# Mutating a minibinder against a DUF4259 domain-containing protein

The target is a DUF4259 domain-containing protein from Micromonosporaceae.

Target sequence: MIHDERMQRDPALVRIQEAVALWSVGQVTAAELVSLGCELLVAGFDGMNLAMLAGVHARNADEEVPDLLEAALDDVGLRHYPAGSDAGLEAALSIMASRVLAGRMSPMDLATWAHSTIGHDRLPIAERLVDLDDVYDTLEYIDMTEQDLDNEILAEARRITAIAGDSGSSTHPFPTS

Starting binder sequence: MSERARRKIRRLLDALARSRSPEITAALIRQLIQLLEEDDAFSPEEIEEVLEEIEEILREAAR

Computed backbone of the complex, before any changes:
């Protein structure tokens, strides 16, 4: 109900929401979540559970954060992604695809990440991207350049981010009345 | 201390001065202490200065 547009407006909320998705797939550490919780306090957000999260010592984060995270996110109206969840994989995929499109990550790195992290037969939305990682090892045998493959991966990244945008709002135009 | 660490300390101290919540105050103090404990970041003089500033903030909040 209350989370869609506000998450995208505050940089501190955006950073921790992305970090939780990436944590759920093993790409962000629990100690990084503690640090980002503290950044929320610096930005002026409050909540007892958020404060408990932000007060965790980095050396204890792996043990303590999983038990505190959902309640801390509830304090600020953010979505929790449990470790290993399909929802977390989908969110992480959308984040990584956006990074490629912004030039912050190479197409090859995206395909390799998707293959190693998601793998075949796990997420239909990611399956083409996972397949494209296999193609990199065969470029010499198929009359295809690295640029051609990069362009196909970028097309997949655009498709994935377009789908993620659709799930956040109603996007089907109606015939006008 | 490094420029990045100095900026983080300043941001945490500013937030501490604004805090209206004992829970948030405790969390910010824990994070400040953890940052000061990092082996390579701060001289004893820098640590002393930050600790004195924390005490001053807390003293003013008690008024």
């Amino acid at each position: 109900m209350i989370h869609d547009e506000r998450m995208q407006r505050d940089p501190a909320l955006v950073r921790i929401q992305e970090a939780v998705a990436l944590w759920s797939v093993g790409q962000v550490t629990a100690a990084e979540l503690v640090s980002l919780g503290c950044e929320l306090l610096v930005a002026g957000f409050d909540g007892m559970n958020l404060a408990m999260l932000a007060g965790v010592h980095a050396r204890n984060a792996d043990e303590e954060v999983p038990d505190l995270l959902e309640a801390a996110l509830d304090d600020v109206g953010l979505r929790h992604y449990p470790a290993g969840s399909d929802a977390g994989l989908e969110a992480a995929l959308s984040i990584m695809a956006s990074r490629v499109l912004a030039g912050r990550m190479s197409p090859m790195d995206l395909a390799t990440w998707a293959h190693s992290t998601i793998g075949h037969d796990r997420l239909p939305i990611a399956e083409r991207l996972v397949d494209l990682d296999d193609v990199y090892d065969t470029l010499e045998y198929i009359d295809m350049t690295e640029q051609d493959l990069d362009n196909e991966i970028l097309a997949e990244a655009r498709r994935i981010t377009a789908i993620a945008g659709d799930s956040g709002s109603s996007t089907h135009p109606f015939p006008t009345s | 201390m490094s420029e990045r660490a100095r900026r983080k300390i300043r941001r945490l101290l500013d937030a501490l001065a604004r805090s209206r919540s004992p829970e948030i105050t405790a969390a910010l103090i824990r994070q400040l202490i953890q940052l000061l404990e990092e082996d390579d970041a701060f001289s004893p003089e820098e640590i002393e200065e930050v600790l004195e500033e924390i005490e001053e903030i807390l003293r003013e909040a008690a008024r």

All structures and binding effects described here are computed predictions, not measurements.

## 1. R30->Y and Q31->D

With R30->Y and Q31->D in the binder's second helix, predicted affinity falls sharply. R30 only grazes target G55 in the starting design, but Q31 packs against target C38 and A54 and hydrogen-bonds to the backbone of A54 and V56. Aspartate is shorter and cannot donate a hydrogen bond, which may matter here. However, the variant has no reliable pose, and the two mutations cannot be separated.

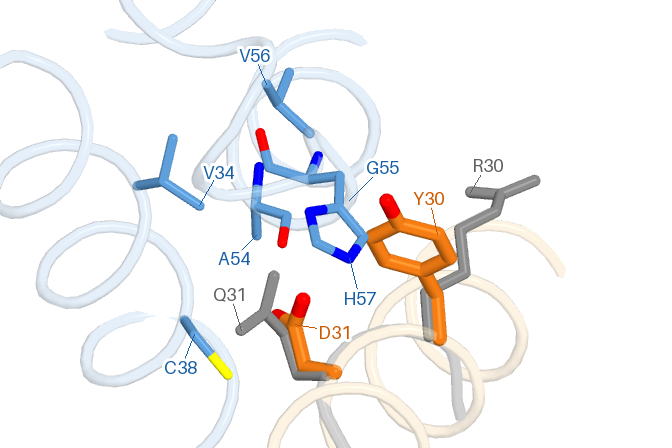
Q31->D and R30->Y laid onto the earlier pose near target C38, A54, G55 and V56, with old side chains gray, new ones orange and target residues blue. Throughout, dashed lines are the polar contacts of just the one model drawn; a bond that most other predictions lack is treated as absent in the text.

## 2. E23->L and A27->V

E23->L and A27->V, both in helix 2, bring a large fall in predicted affinity. Before the change, E23 brushes target M48 and A51, while A27 sits against target A51 and A54. Afterwards the model cannot place the binder with confidence. A branched valine may crowd a spot that fits a methyl group, though the leucine could also contribute.

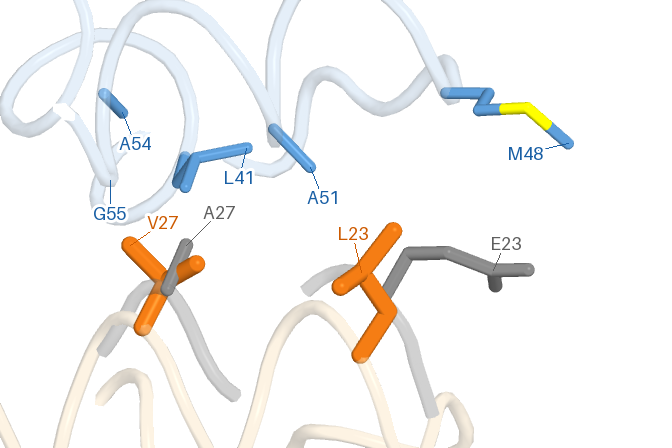
A27->V and E23->L beside target M48, A51 and A54.

## 3. A5->D

A5->D leaves predicted affinity about the same. Neither side chain makes a lasting target contact from this spot early in helix 1, which probably explains why the charge is tolerated. The starting design remains the best so far.

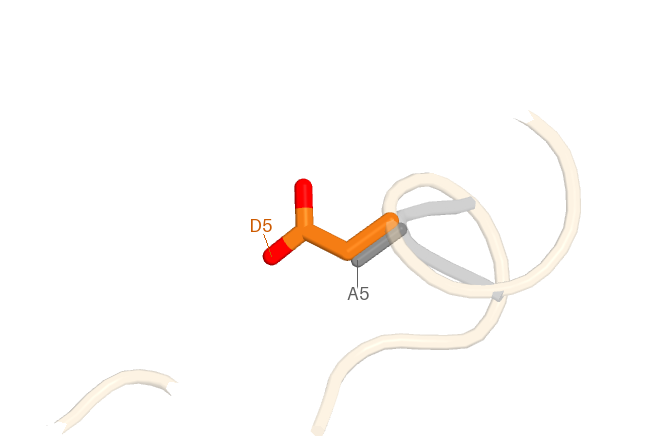
A5->D, with no target residue close enough to show.

## 4. S21->D

For S21->D, in the loop between helices 1 and 2, predicted affinity falls steeply. The serine has no steady target contact and the variant gives no trustworthy pose, so the contacts don't explain the loss. An extra negative charge may be unwelcome near this acidic target.

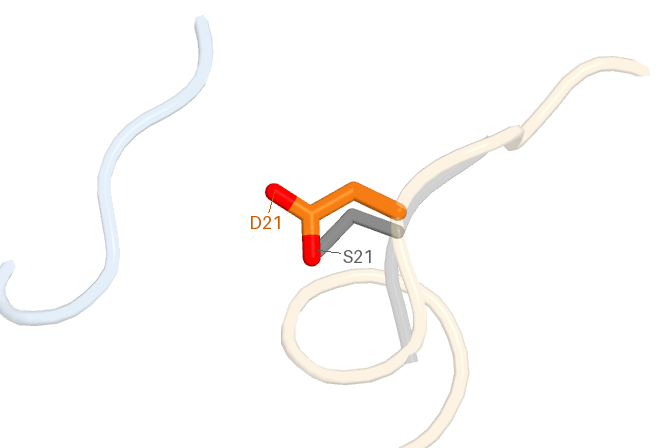
S21->D laid onto the earlier pose, with no target residue near enough to draw.

## 5. D14->Y, S21->D and L28->Y

Combining D14->Y, S21->D and L28->Y makes predicted affinity fall a long way, again without a dependable pose. Of the original residues, only L28 in helix 2 touches the target consistently, at L41. Tyrosine might be too bulky there, but S21->D causes a large fall by itself, so neither tyrosine can be judged.

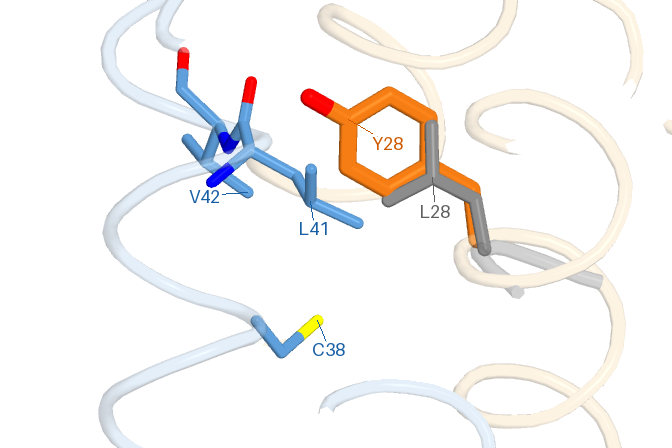
L28->Y laid onto the earlier pose beside target C38, L41 and V42.

## 6. L12->I

With L12->I in helix 1, predicted affinity rises. The leucine only skims target C38 and V42, whereas the isoleucine packs properly against C38. The two are equal in size and similarly hydrophobic, so the gain likely comes from shape, with branching closer to the backbone fitting this surface better. This becomes the best design so far.

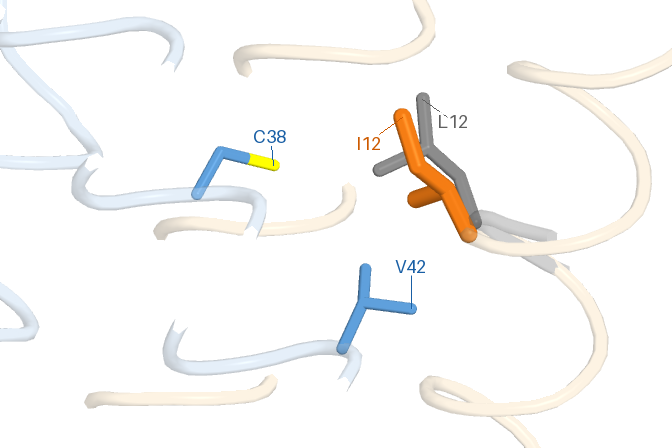
L12->I next to target C38 and V42.

## 7. E23->Q and A27->L

Predicted affinity falls heavily with E23->Q and A27->L. In the best design so far, E23 rests on target M48 and A27 on target A51 and A54, but the variant has no convincing pose. As in variant 2, a larger residue at 27 accompanies a large loss. That suggests limited room, although position 23 changes both times too.

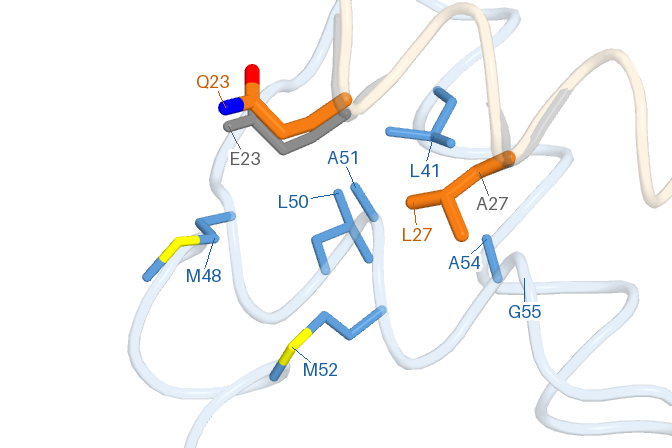
A27->L and E23->Q laid onto the earlier pose near target M48, A51, A54 and G55.

## 8. E23->Y and L35->I

Predicted affinity rises with E23->Y and L35->I, both in helix 2. Tyrosine packs against target M48 as the glutamate did, and an aromatic ring is plausibly a better partner for methionine than a charged group. Position 35 has no steady target contact either way, but an effect through the binder's fold cannot be excluded. Both mutations are carried forward.

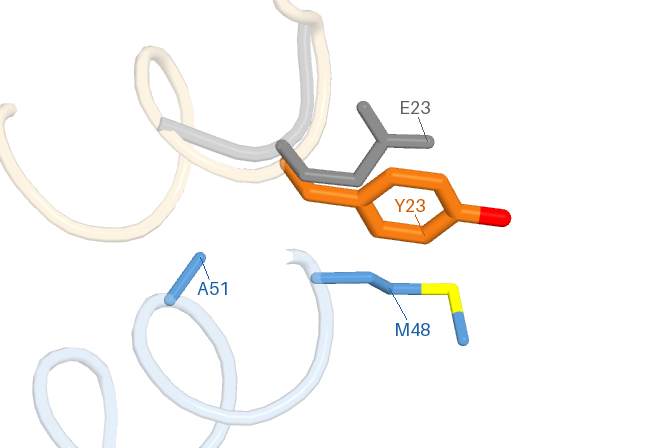
E23->Y alongside target M48 and A51.

## 9. R7->G, K8->F and I24->T

Together, R7->G, K8->F and I24->T make predicted affinity rise. In helix 1, position 7 stays out of contact, while position 8 trades lysine's hydrogen bond to target S35 for phenylalanine packing on target C38 and E39. Binder R11 also gains a salt bridge to E39. In helix 2, I24 lay against target L41 and D46, and the smaller, more polar threonine keeps only L41. No single mutation can take the credit, and all three join the best design so far.

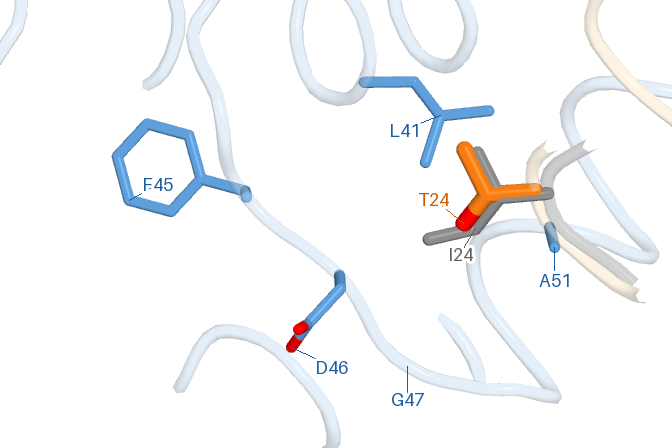
I24->T near target L41, D46 and A51.

## 10. P44->E

Predicted affinity holds about level with P44->E. This helix 3 position makes no persistent target contact as proline or glutamate, so the swap probably goes unnoticed at the interface. It is not kept.

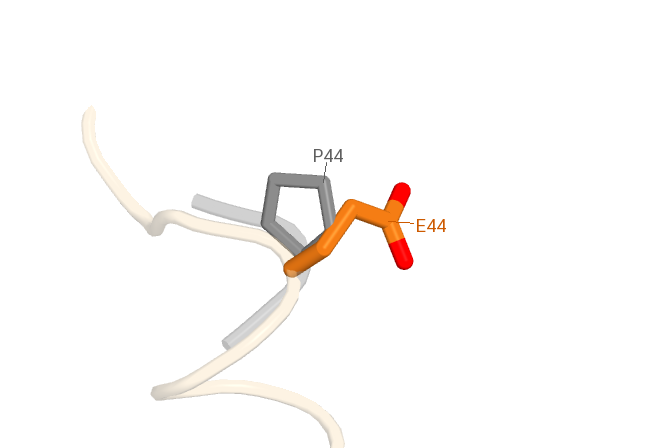
P44->E, with no target residue within drawing range.

## 11. I9->V

I9->V makes little difference to predicted affinity. Neither residue engages the target steadily, and helix 1 apparently copes with a slightly smaller hydrophobic side chain. The best design so far keeps I9.

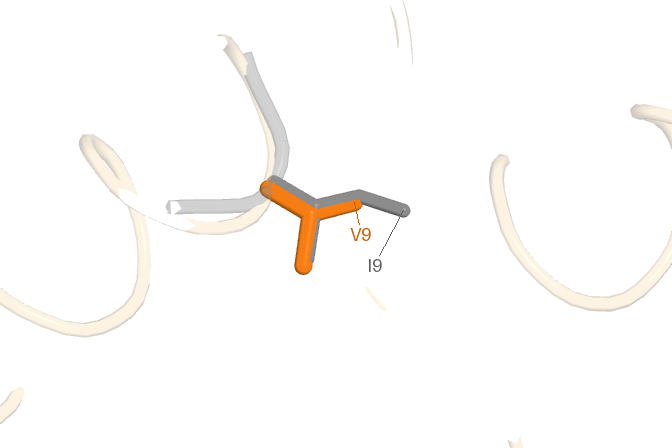
I9->V, with no target residue close enough to appear.

## 12. Q31->G

Q31->G alone produces a large fall in predicted affinity. Glutamine packs on target C38 and hydrogen-bonds to the backbone of target A54 and V56, while glycine retains only a faint touch on C38. The effects spread: binder F8 leaves C38, R11 loses its salt bridge to target E39, and Q34 loses its hydrogen bond to target H57. New packing by F8 and I12 on target V42 does not compensate. Q31 appears to anchor the interface, though glycine may also loosen the helix.

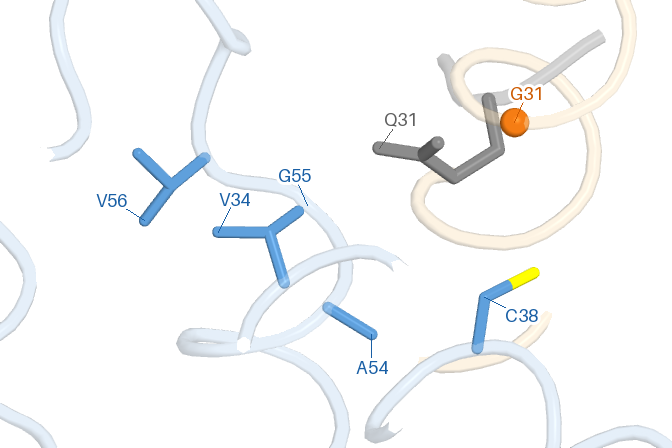
Q31->G facing target C38, A54 and V56.

## 13. S2->D, S21->D and T25->M

With S2->D, S21->D and T25->M, predicted affinity falls. Positions 2 and 25 have no steady target contact before or after. This time there is a pose to inspect, and it puts binder D21 close to target D46. Repulsion between the two aspartates would fit the losses in all the S21->D variants, though the other mutations may contribute here.

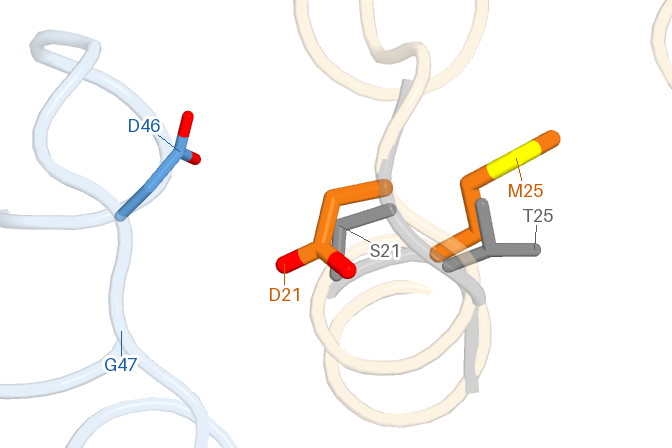
S21->D and T25->M near target D46 and G47.

## 14. R11->Q, A15->G and R30->K

The combination of R11->Q, A15->G and R30->K sees predicted affinity fall. Neutral Q11 gives up the salt bridge to target E39 and only grazes target V42. G15 lacks the methyl group that rested on V42, while K30 lies against target G55 just as the arginine did. The lost contacts point toward the two helix 1 mutations without distinguishing between them.

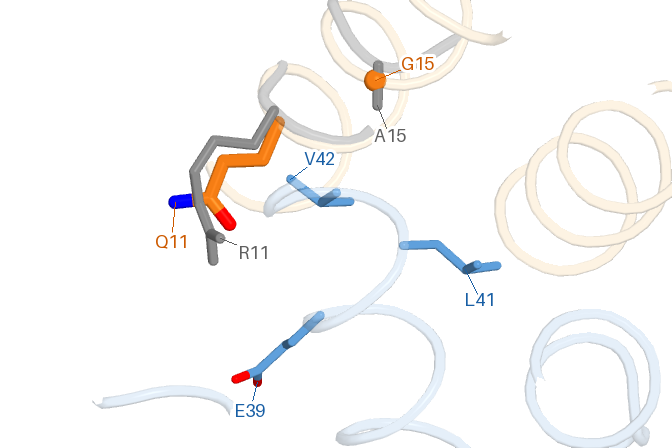
R11->Q and A15->G beside target E39, L41 and V42.

## 15. Y23->G, Q31->K and Q34->T

Predicted affinity falls sharply when Y23->G, Q31->K and Q34->T are combined, and no credible pose emerges. All three replace contacting residues in helix 2. Y23 covers target M48, Q31 bonds to the target backbone, and Q34 packs on target H57 while hydrogen-bonding to it and to the backbone of A58. Lysine and threonine probably cannot reproduce the reach and bonding geometry of those amides, but each mutation's share is unknown.

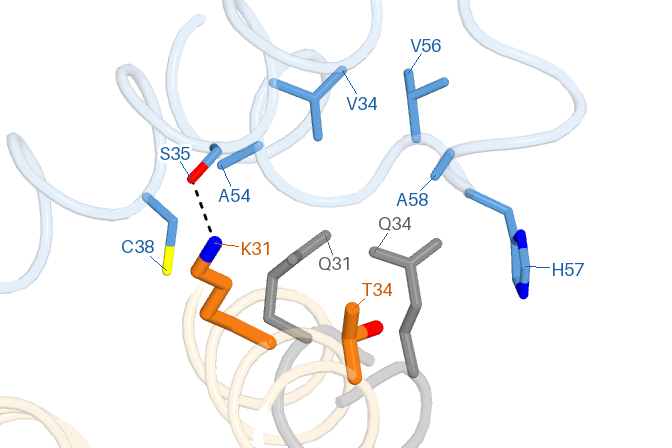
Q31->K and Q34->T near target C38, A54, V56, H57 and A58.

## 16. A27->S

A27->S makes predicted affinity fall. Serine keeps the packing against target A51 and A54 and even adds a hydrogen bond to the A51 backbone, so the contacts alone don't explain the loss. Burying a hydroxyl in a snug, nonpolar spot may cost more than the bond returns. Taken with the valine and leucine variants, this suggests that position 27 should be both small and nonpolar.

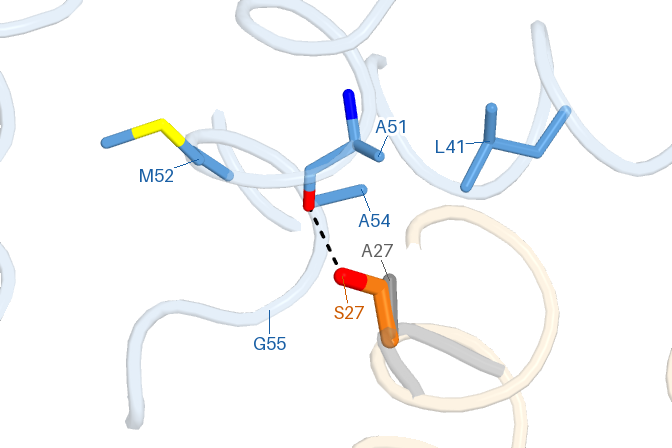
A27->S against target A51 and A54.

## 17. A15->K and Q34->L

A large fall in predicted affinity follows A15->K and Q34->L, and the binder's placement becomes uncertain. A15 had rested on target V42, where a long, charged lysine may fit poorly. Leucine at 34 has no polar group to make glutamine's hydrogen bonds to target H57 and A58. Either change, or both, could be responsible.

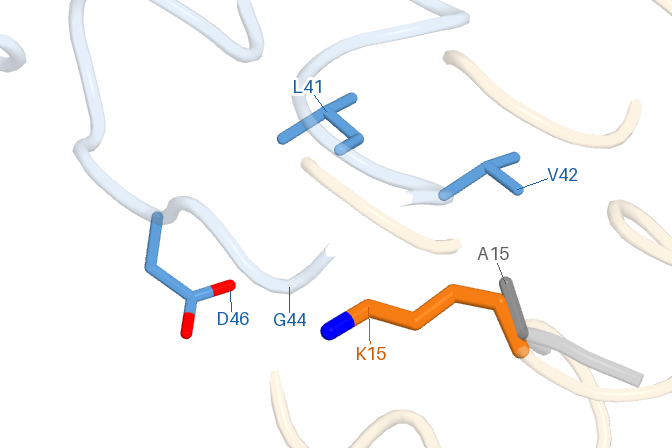
A15->K near target L41, V42 and D46.

## 18. F8->E and A26->G

With F8->E and A26->G, predicted affinity stays roughly where it was. Position 26 has no steady target contact in either form. E8 loses the ring's packing on target C38 and E39, and binder R11's salt bridge to E39 disappears too. Those contacts therefore seem dispensable, at least in this combination, which cautions against crediting them for the gain in variant 9. Neither mutation is kept.

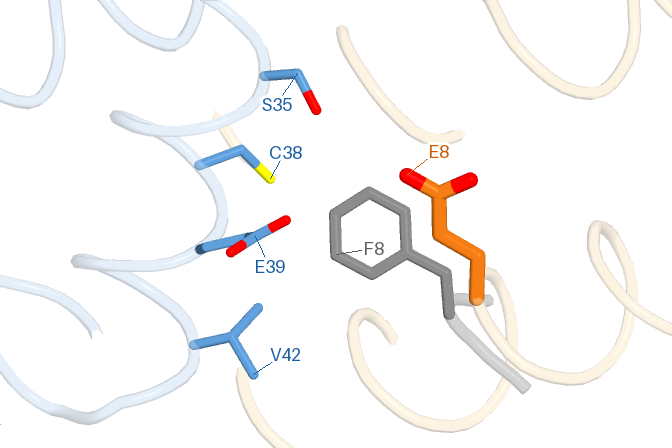
F8->E beside target S35, C38, E39 and V42.

## 19. F8->D, R18->Q and Q34->M

For F8->D, R18->Q and Q34->M, predicted affinity falls. D8 makes no steady contact, and R11's salt bridge is lost again. Q18 drops arginine's hydrogen bond to the backbone of target V42. M34 packs on target H57 and A58 without hydrogen-bonding to either, and binder Q31 loses its bond to the target V56 backbone. Since similar losses around position 8 were tolerated in variant 18, the missing hydrogen bonds are the likelier cause.

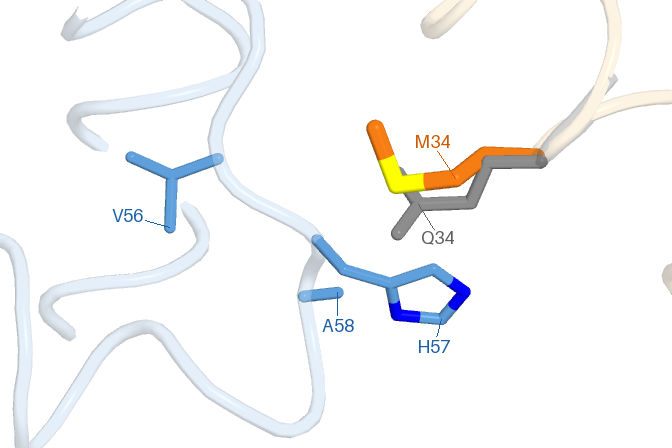
Q34->M next to target V56, H57 and A58.

## The best design and what this target wants

The best design overall is variant 9, which carries R7->G, K8->F, L12->I, E23->Y, I24->T and L35->I. Its predicted affinity is far above the starting design's, and its interface is modelled with confidence.

Final binder sequence: MSERARGFIRRILDALARSRSPYTTAALIRQLIQILEEDDAFSPEEIEEVLEEIEEILREAAR

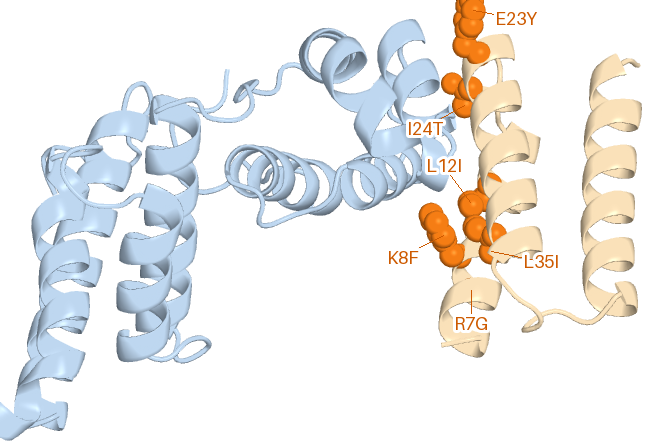
The final complex, with the target pale blue, the binder pale orange and side chains that differ from the start as orange spheres.

The predictions favor an interface carried by binder helices 1 and 2, with polar side chains reaching the target's backbone. The clearest case is Q31, which bonds to target A54 and V56 and packs on C38. Q34 at target H57 and A58, and R18 at the V42 backbone, also look worth keeping, though they were only changed alongside other residues.

Around these, the predictions favor closely fitted packing: alanine at 27 against target A51 and A54, and isoleucine at 12 against C38. With less direct evidence, they support a small A15 on target V42, an aromatic Y23 on M48, and T24 and L28 on L41. Binder F8 and the R11 salt bridge to target E39 seem more negotiable, and positions 5, 9 and 44 tolerate the changes tried.

The changes to avoid, as far as the predictions go, are replacing either interface glutamine, putting a larger or polar residue at 27, and placing an acidic residue at 21, near target D46.